An antibody Fv against an ADF-H domain-containing protein

The surface covered by this Fv lay on an ADF-H domain-containing protein and comprised a helix, the loop leading into it, the N-terminus, a short acidic stretch and a further nearby loop. All structures and effects on binding described here came from structure prediction, not from experiment.

Target: MSSGVGVDDEVITQFNDFKLKRAPHDFRYFIYKIEDDSQIVIESTGPSSESYQDMADKLAQITNDCRYALVDLDLTTKDGRPTSKIVFLSWSPDTARIKSKMLYASSKEAIKRVLMGVGIHLTATDASELSLESIEDGVAKFL

Starting Fv: VH: QITLKESGPTLVKPTQTLTLTCTFSGFSIDTAVIGPSWIRQPPGKALEWLASIFFNDKKVYNPSLKSRLTVTKDTSKNQVVLTMTNMDPVDTATYYCARETNEGFDYWGQGTLVTVSS VL: DIQMTQSPSSLSTSVGDRVTITCRASQDVVQYVAWYQQKPGKAPKLLIYDASNLQSGVASRFSGSGSGTDFTFTISSLQPEDVATYFCQQDFGLEDTFGQGTKLEIK

The predicted pose of the binder on its target:
Amino acid sequence: MSSGVGVDDEVITQFNDFKLKRAPHDFRYFIYKIEDDSQIVIESTGPSSESYQDMADKLAQITNDCRYALVDLDLTTKDGRPTSKIVFLSWSPDTARIKSKMLYASSKEAIKRVLMGVGIHLTATDASELSLESIEDGVAKFL
Amino acid sequence: QITLKESGPTLVKPTQTLTLTCTFSGFSIDTAVIGPSWIRQPPGKALEWLASIFFNDKKVYNPSLKSRLTVTKDTSKNQVVLTMTNMDPVDTATYYCARETNEGFDYWGQGTLVTVSS
Amino acid sequence: DIQMTQSPSSLSTSVGDRVTITCRASQDVVQYVAWYQQKPGKAPKLLIYDASNLQSGVASRFSGSGSGTDFTFTISSLQPEDVATYFCQQDFGLEDTFGQGTKLEIK
């Protein structure tokens, strides 16, 4: 038990549909924030027609606070077949307040517990670490 | 609505320990927020931050006063308590409690003047 | 710790004048400076956060700017009700620090 920050029920509900790819599945990613310093909520989403880069661009605009994100990342296996992995990402920019970075670091276990079965967890602290190349490199360590 | 109220002695003798209580209404201090803080102001002088309690009971103190300060919270009473040891006449000030957020100190108590005198 | 040096310490000017108060941080605080107004016998009131964002319900004649180490607070046209002491505060670190204050009077 770290920060005592709760998780909004909608985070759980939407994650279950997202994870199981239930029809109609319309989400590429979720961006989460801590609302009122007490509860993790969905701040925004992107539909399946958007890309990883669309999410990364949204995160990179946030320089004064942190976020979490969950994304269905399109990948290619070593033998050339298409696949995908669900990735949990902590956005913790170096320009955020130290108090905000501490709150998000302390709250991470609360959201990870409700996002059951997401095995890939990455952190980015600047725009270069959000690059698709950097994220794919981070994911490769888990494959 | 959010309100904060300081309570405690208004006159303290040198060397004594000051204990002040802040009671919060309209907001639970049991939340994991950047939260309850103590700030003082000697008459006619600048504001001086003393202490804050963050989420998970993490406490941060003004480094120049750290050895004299203790801050605690009692979530069952929705109260935060400041203890300051070895009071001296230079510690005469109005003592405020306030709520710190990402936007700064948005709610303040009315303050309580504490005079340290023989 | 991060020190905030505020200037001037006092200022006397006329209704309608533009007022400028500066605050310098001893190290880079990005944009995390707040400005407070305090009238005699009252608690401080938050006016501006994150250097330039106006708090809800605050008059538009108040503004702020700056980043890094140098920050400016401006009243575009001084009104009689603006007589107060103004404080800056850094909000980047775990420890909060206030400037020494600027006492604003009307001559």
């Amino acid at each position: 038990m770290s920060s005592g920050v709760g998780v909004d029920d909608e985070v759980i509900t939407q994650f279950n549909d997202f994870k199981l790819k239930r029809a109609p599945h319309d989400f590429r990613y979720f961006i989460y924030k801590i609302e009122d310093d007490s509860q993790i909520v969905i701040e925004s989403t992107g539909p399946s027609s958007e890309s990883y880069q669309d999410m990364a661009d949204k995160l990179a605009q946030i320089t004064n606070d942190c976020r979490y994100a969950l994304v269905d990342l399109d990948l290619t296996t070593k033998d050339g077949r298409p696949t995908s992995k669900i990735v949990f990402l902590s956005w913790s920019p170096d320009t955020a307040r130290i108090k905000s970075k501490m709150l998000y670091a302390s709250s991470k276990e609360a959201i990870k517990r409700v996002l059951m079965g997401v095995g890939i967890h990455l952190t980015a602290t600047d725009a270069s670490e959000l690059s698709l190349e950097s994220i794919e490199d981070g994911v490769a360590k888990f494959l | 609505q959010i309100t904060l109220k300081e309570s405690g002695p208004t006159l303290v003798k040198p060397t004594q320990t000051l204990t002040l209580t802040c009671t919060f209404s309209g907001f639970s201090i049991d939340t994991a927020v950047i939260g309850p803080s103590w700030i003082r102001q000697p008459p006619g002088k600048a504001l001086e931050w003393l202490a804050s309690i963050f989420f998970n009971d993490k406490k941060v103190y003004n480094p120049s006063l750290k050895s004299r300060l203790t801050v605690t919270k009692d979530t069952s009473k929705n109260q935060v308590v400041l203890t300051m040891t070895n009071m001296d006449p230079v510690d005469t000030a109005t003592y405020y409690c306030a709520r710190e957020t990402n936007e700064g100190f948005d709610y303040w108590g009315q303050g309580t003047l504490v005079t340290v005198s023989s | 710790d991060i020190q905030m040096t505020q200037s001037p310490s006092s200022l006397s000017t006329s209704v309608g004048d533009r007022v400028t108060i500066t605050c310098r941080a001893s190290q880079d605080v990005v944009q995390y400076v707040a400005w407070y107004q305090q009238k005699p016998g009252k608690a401080p009131k938050l006016l501006i956060y994150d250097a330039s964002n106006l708090q809800s319900g605050v008059a538009s004649r108040f503004s702020g700017s700056g980043s890094g180490t140098d920050f400016t607070f401006t009243i575009s046209s001084l009104q009689p009700e603006d007589v107060a002491t103004y404080f800056c505060q850094q909000d980047f670190g775990l420890e909060d620090t206030f400037g020494q204050g600027t006492k604003l009077e009307i001559k």

Numbering is sequential along each chain, not by an antibody scheme. At the start, target Arg97 formed salt bridges with light Asp50 and Asp91, and target Lys99 with light Asp91, light Asp96 and heavy Glu100. Heavy Phe55 and light Leu94 covered the hydrophobic side of the helix around target Met102. Each variant was made from the best design so far, called the template.

Once light Val30Asn was in place, the Fv was predicted to bind more loosely, and the mutation was dropped. In CDR-L1, valine had only grazed target Thr95, whereas asparagine hydrogen-bonded to its backbone. Other hydrogen bonds appeared too, but the one from the light Asp91 backbone to target Arg97 was lost, which may have outweighed the gains.

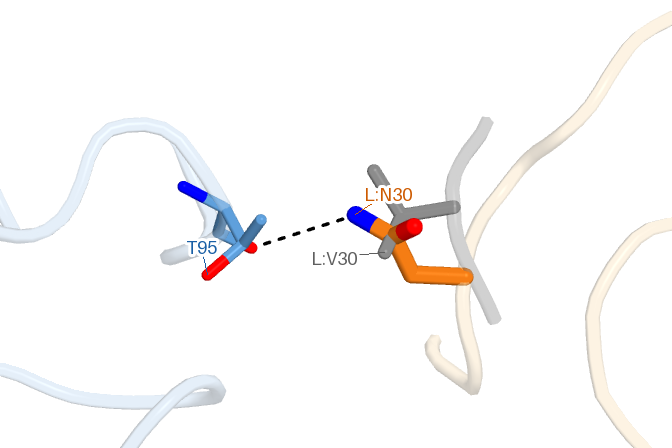
Light Val30Asn beside target Thr95, with the old side chain gray, the new one orange and the target blue. Only one of the repeated predictions is pictured each time, with dashes for its possible hydrogen bonds; some don't hold up in repeat predictions, and the text doesn't count them.

With heavy Gly35Trp, predicted affinity improved, and this variant became the template. Glycine had made no steady contact from this CDR-H1 position, but the indole lay against target Lys99, while heavy Glu100 ceased to pack there. Nearby, heavy Thr31 and the heavy Ala32 backbone gained hydrogen bonds to target Ser38, and heavy Val33 met target Asp36. The ring probably filled vacant space along the lysine's aliphatic stem.

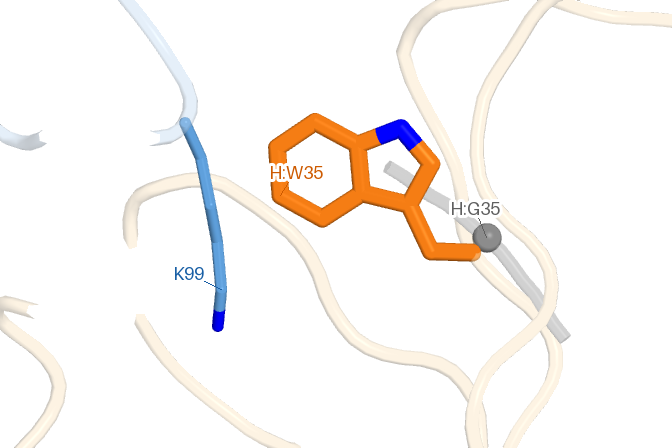
Heavy Gly35Trp with target Lys99.

As for light Gln31Ile, modelled binding was unaffected, so the template stood. Both side chains only brushed target Asn64, suggesting that polarity mattered little at this edge.

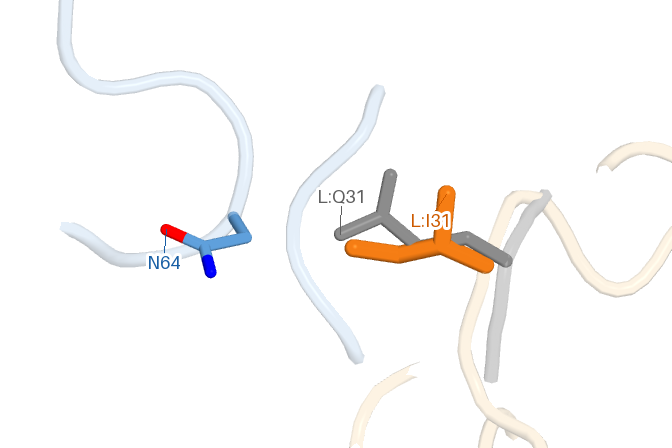
Light Gln31Ile with target Asn64.

Applied to the template, light Gly93Ser was computed to be neutral and was not kept. Serine, like glycine, made only glancing contact from CDR-L3 with target Ile98 and Lys99.

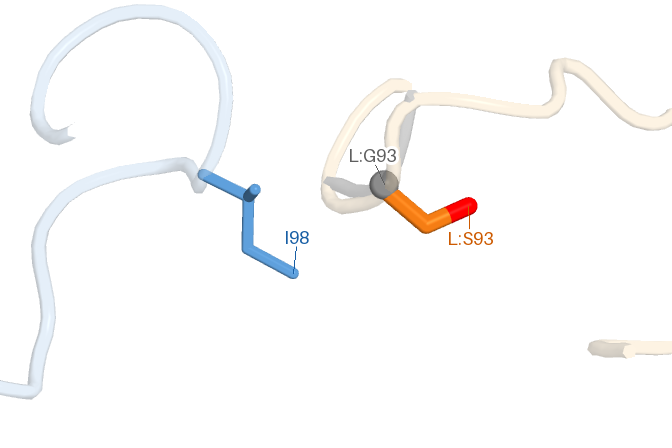
Light Gly93Ser with target Ile98.

Light Tyr32Trp gave a binder predicted to be on par with the template, and tyrosine stayed. Tryptophan preserved this CDR-L1 residue's hydrogen bond to the target Thr95 backbone and its packing against target Asn64, Ala96 and Arg97, though not against Thr95. The larger ring apparently did much the same job.

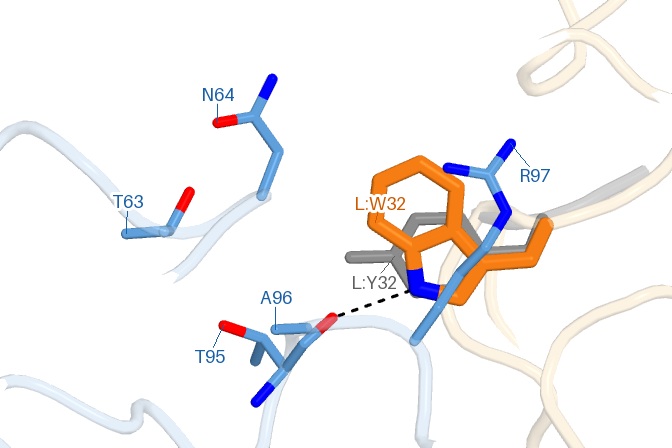
Light Tyr32Trp with target Thr63, Asn64, Thr95, Ala96 and Arg97.

After heavy Thr31Ser was introduced, the Fv was expected to bind as before, and the template was unchanged. Either hydroxyl hydrogen-bonded to target Ser38, so the threonine methyl seemed dispensable.

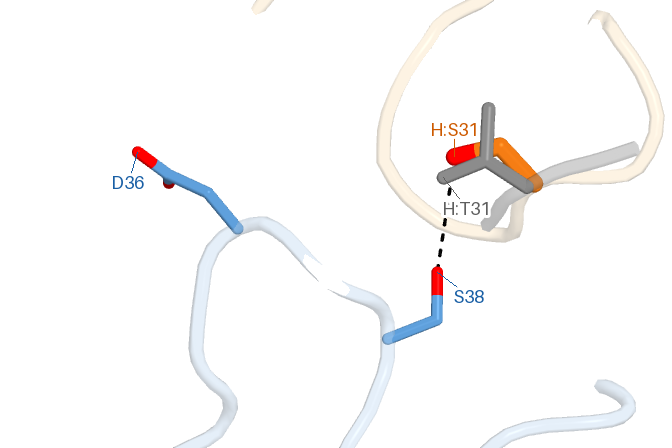
Heavy Thr31Ser with target Asp36 and Ser38.

With heavy Ala32Arg and light Tyr32Ile together, predicted affinity fell far below the template's, and both were discarded. Arginine lay against target Gly4 and Val5, but alanine's backbone hydrogen bond to target Ser38 was gone, and heavy Asn56 lost its hold on target Ser2 and Ser3. Isoleucine still reached target Asn64 and Arg97 but gave up Thr95 and Ala96, including a hydrogen bond its side chain could not donate. Either the added bulk near the target's N-terminus or the missing aromatic donor could have been responsible.

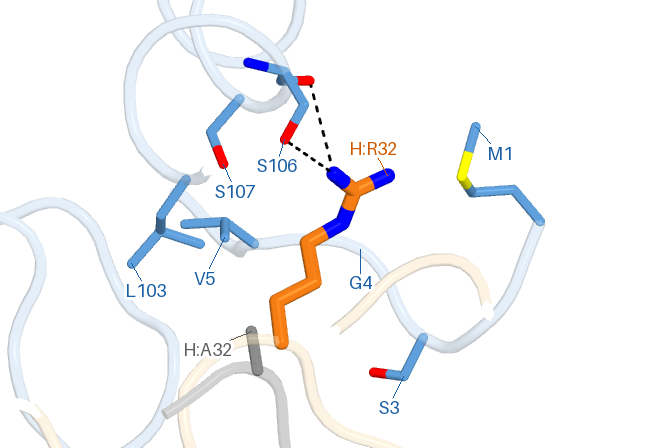
Heavy Ala32Arg with target Met1, Ser3, Gly4, Val5, Leu103, Ser106 and Ser107.

In the case of light Leu94Trp, computed binding held steady, and leucine remained. Both residues rested against target Ile98, Lys99 and Met102, so the extra bulk found no new partner. Heavy Asn56 again lost its N-terminal contacts, which suggested that this loss alone did not explain the preceding large drop.

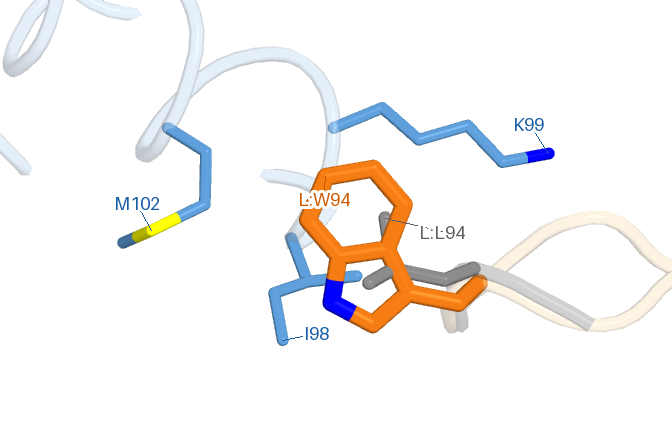
Light Leu94Trp with target Ile98, Lys99 and Met102.

Made together on the template, light Gln31Ser and Gly93Tyr were neutral for predicted binding, and neither was carried forward. Serine gave up the faint contact with target Asn64. Tyrosine settled against target Ile98 as light Phe92 stopped packing there, perhaps simply exchanging one ring for another.

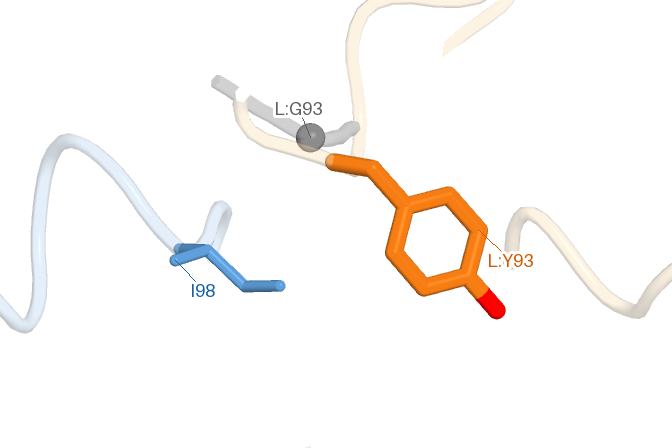
Light Gly93Tyr with target Ile98.

Light Gly93Trp yielded a binder expected to match the template, which was retained. Even this large residue only skimmed target Ile98 and Lys99. Light Phe92 again lost its packing against target Ile98, while heavy Glu100 regained its own against target Lys99.

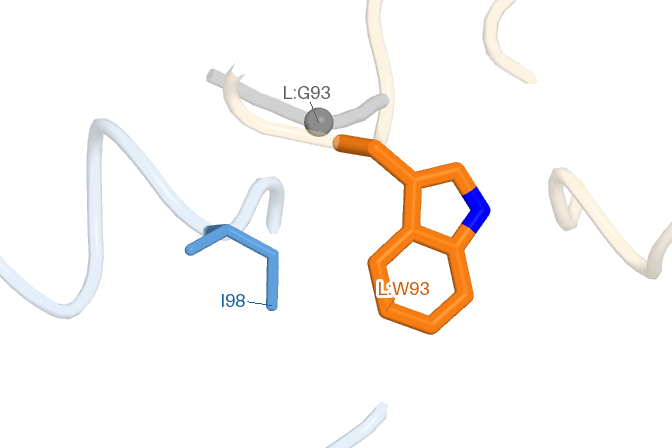
Light Gly93Trp with target Ile98.

Once light Phe92Glu was made, the Fv was predicted to bind much as before, and the mutation was set aside. Side-chain packing against target Ile98 disappeared, but the hydrogen bond between the two backbones survived. Contacts also shifted elsewhere, including loss of the bond from heavy Thr31 to target Ser38. Light position 92 therefore seemed to act mostly through its main chain.

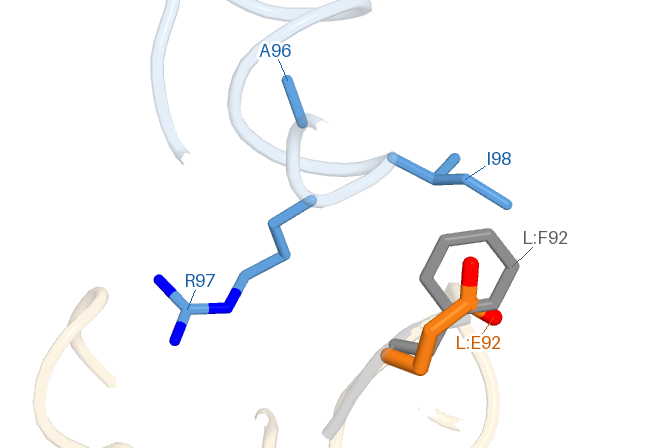
Light Phe92Glu with target Ala96, Arg97 and Ile98.

With heavy Trp35Tyr, modelled affinity was retained, and the template kept tryptophan. Tyrosine also lay against target Lys99, and heavy Glu100 packed there again. Either aromatic ring appeared able to supply what glycine had lacked.

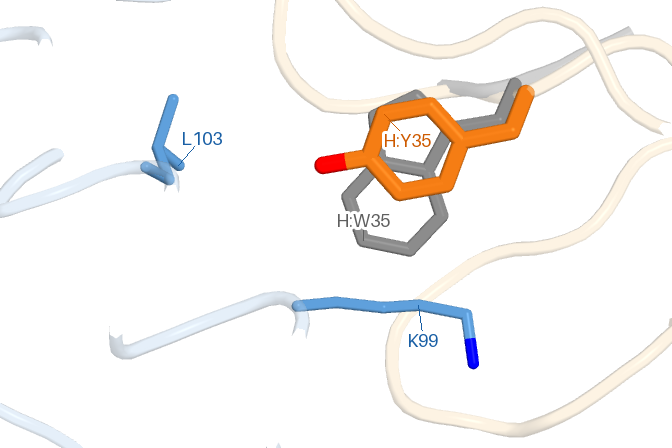
Heavy Trp35Tyr with target Lys99 and Leu103.

As for light Asp91Trp, predicted binding suffered, so aspartate stayed. Tryptophan still leaned on target Arg97, but the salt bridges to Arg97 and Lys99 and the backbone hydrogen bond to Arg97 all vanished. Light Leu94 also came away from target Lys99. Packing was probably a poor substitute for a carboxylate between two basic residues.

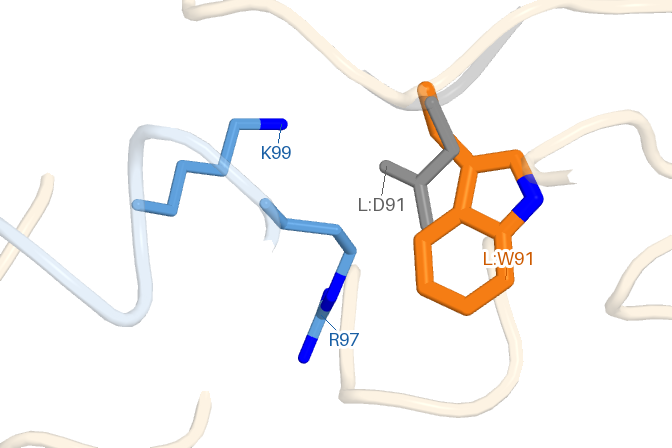
Light Asp91Trp with target Arg97 and Lys99.

Applied jointly to the template, heavy Val33Glu and light Val30Ser disfavored computed binding and were rejected. Heavy Val33 had rested against target Asp36, and glutamate put a like charge beside it. Light Ser30 grazed target Thr95 just as valine had. Repulsion was the likelier cause, but the mutations were not separated, and heavy Phe54 and Phe55 also changed their contacts along the helix.

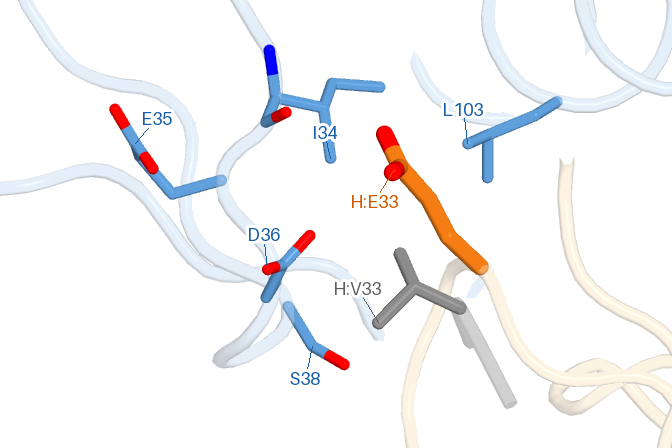
Heavy Val33Glu with target Ile34, Glu35, Asp36, Ser38 and Leu103.

Heavy Phe54Leu gave a binder predicted to be tighter, and it became the template. This CDR-H2 residue lay against target Lys99 both before and after, and the only other change was that light Leu94 stopped packing against that lysine. The contacts did not explain the gain.

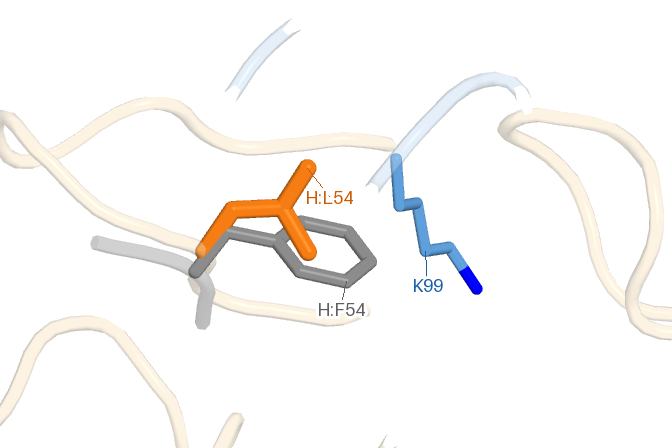
Heavy Phe54Leu with target Lys99.

Once light Tyr32His and Gly93Ser were introduced, the Fv was predicted to bind more tightly, and both were kept. Histidine preserved the hydrogen bond to the target Thr95 backbone and the packing against target Asn64, Ala96 and Arg97, though not against Thr95. Serine only brushed target Ile98 and Lys99. In CDR-H3, heavy Asn102 gained hydrogen bonds to target Asp65 and Arg97, while at target Ser38, heavy Val33 gained contact and heavy Thr31 lost its bond. The smaller ring may have let heavy Asn102 engage more fully. Serine alone had been neutral on an earlier template, but histidine was never tried alone, so the gain belonged to the pair.

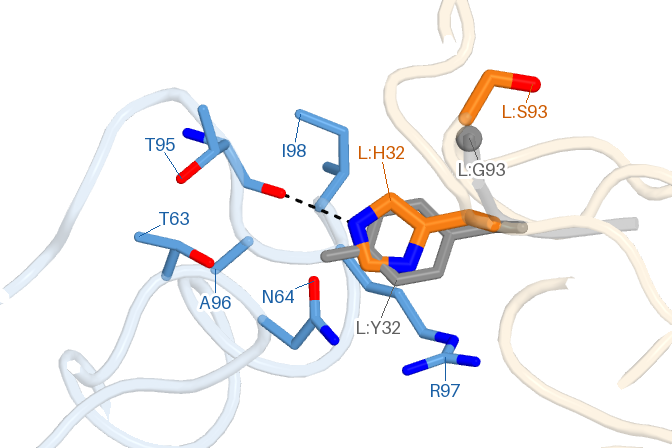
Light Tyr32His and Gly93Ser with target Thr63, Asn64, Thr95, Ala96, Arg97 and Ile98.

That variant was the best overall, carrying heavy Gly35Trp and Phe54Leu with light Tyr32His and Gly93Ser. Its predicted binding was far better than that of the starting Fv, and its interface was modelled with confidence.

Final Fv: VH: QITLKESGPTLVKPTQTLTLTCTFSGFSIDTAVIWPSWIRQPPGKALEWLASILFNDKKVYNPSLKSRLTVTKDTSKNQVVLTMTNMDPVDTATYYCARETNEGFDYWGQGTLVTVSS VL: DIQMTQSPSSLSTSVGDRVTITCRASQDVVQHVAWYQQKPGKAPKLLIYDASNLQSGVASRFSGSGSGTDFTFTISSLQPEDVATYFCQQDFSLEDTFGQGTKLEIK

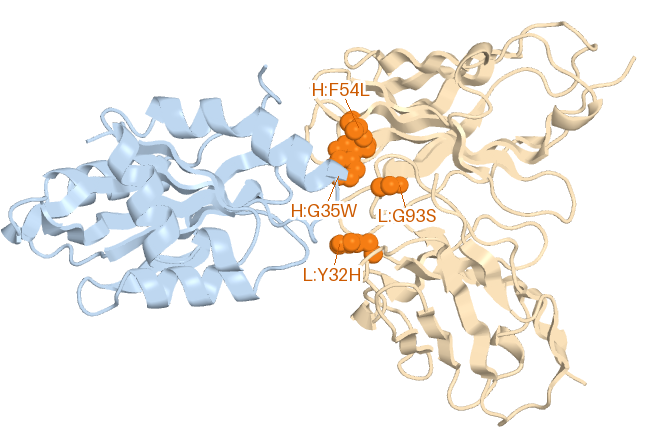
The final complex, with the target pale blue, the Fv pale orange and the side chains that differ from the start as orange spheres.

Taken together, the predictions favored a binder built around target Arg97 and Lys99. In the final model, acidic side chains at light 50 and 91 paired with the arginine, and those at light 96 and heavy 100 with the lysine. Beside the lysine, an aromatic ring was preferred to glycine at heavy 35, and leucine to phenylalanine at heavy 54. Light 32 suited a ring able to donate a hydrogen bond to the target Thr95 backbone, with histidine, alongside light Ser93, faring best. Hydrophobic residues at heavy 55 and light 94 covered the helix, while heavy Asn56 and Asn102 supplied hydrogen bonds, although of these four only light 94 was varied.

Light 31, 92 and 93 tolerated quite different side chains, and extra bulk at light 93 or 94 brought no predicted benefit. The predictions argued against replacing the light 91 carboxylate with a bulky neutral residue, and against asparagine at light 30. Less certainly, because the mutations came in pairs, they also argued against an acid at heavy 33 facing target Asp36, arginine at heavy 32 and an aliphatic residue at light 32.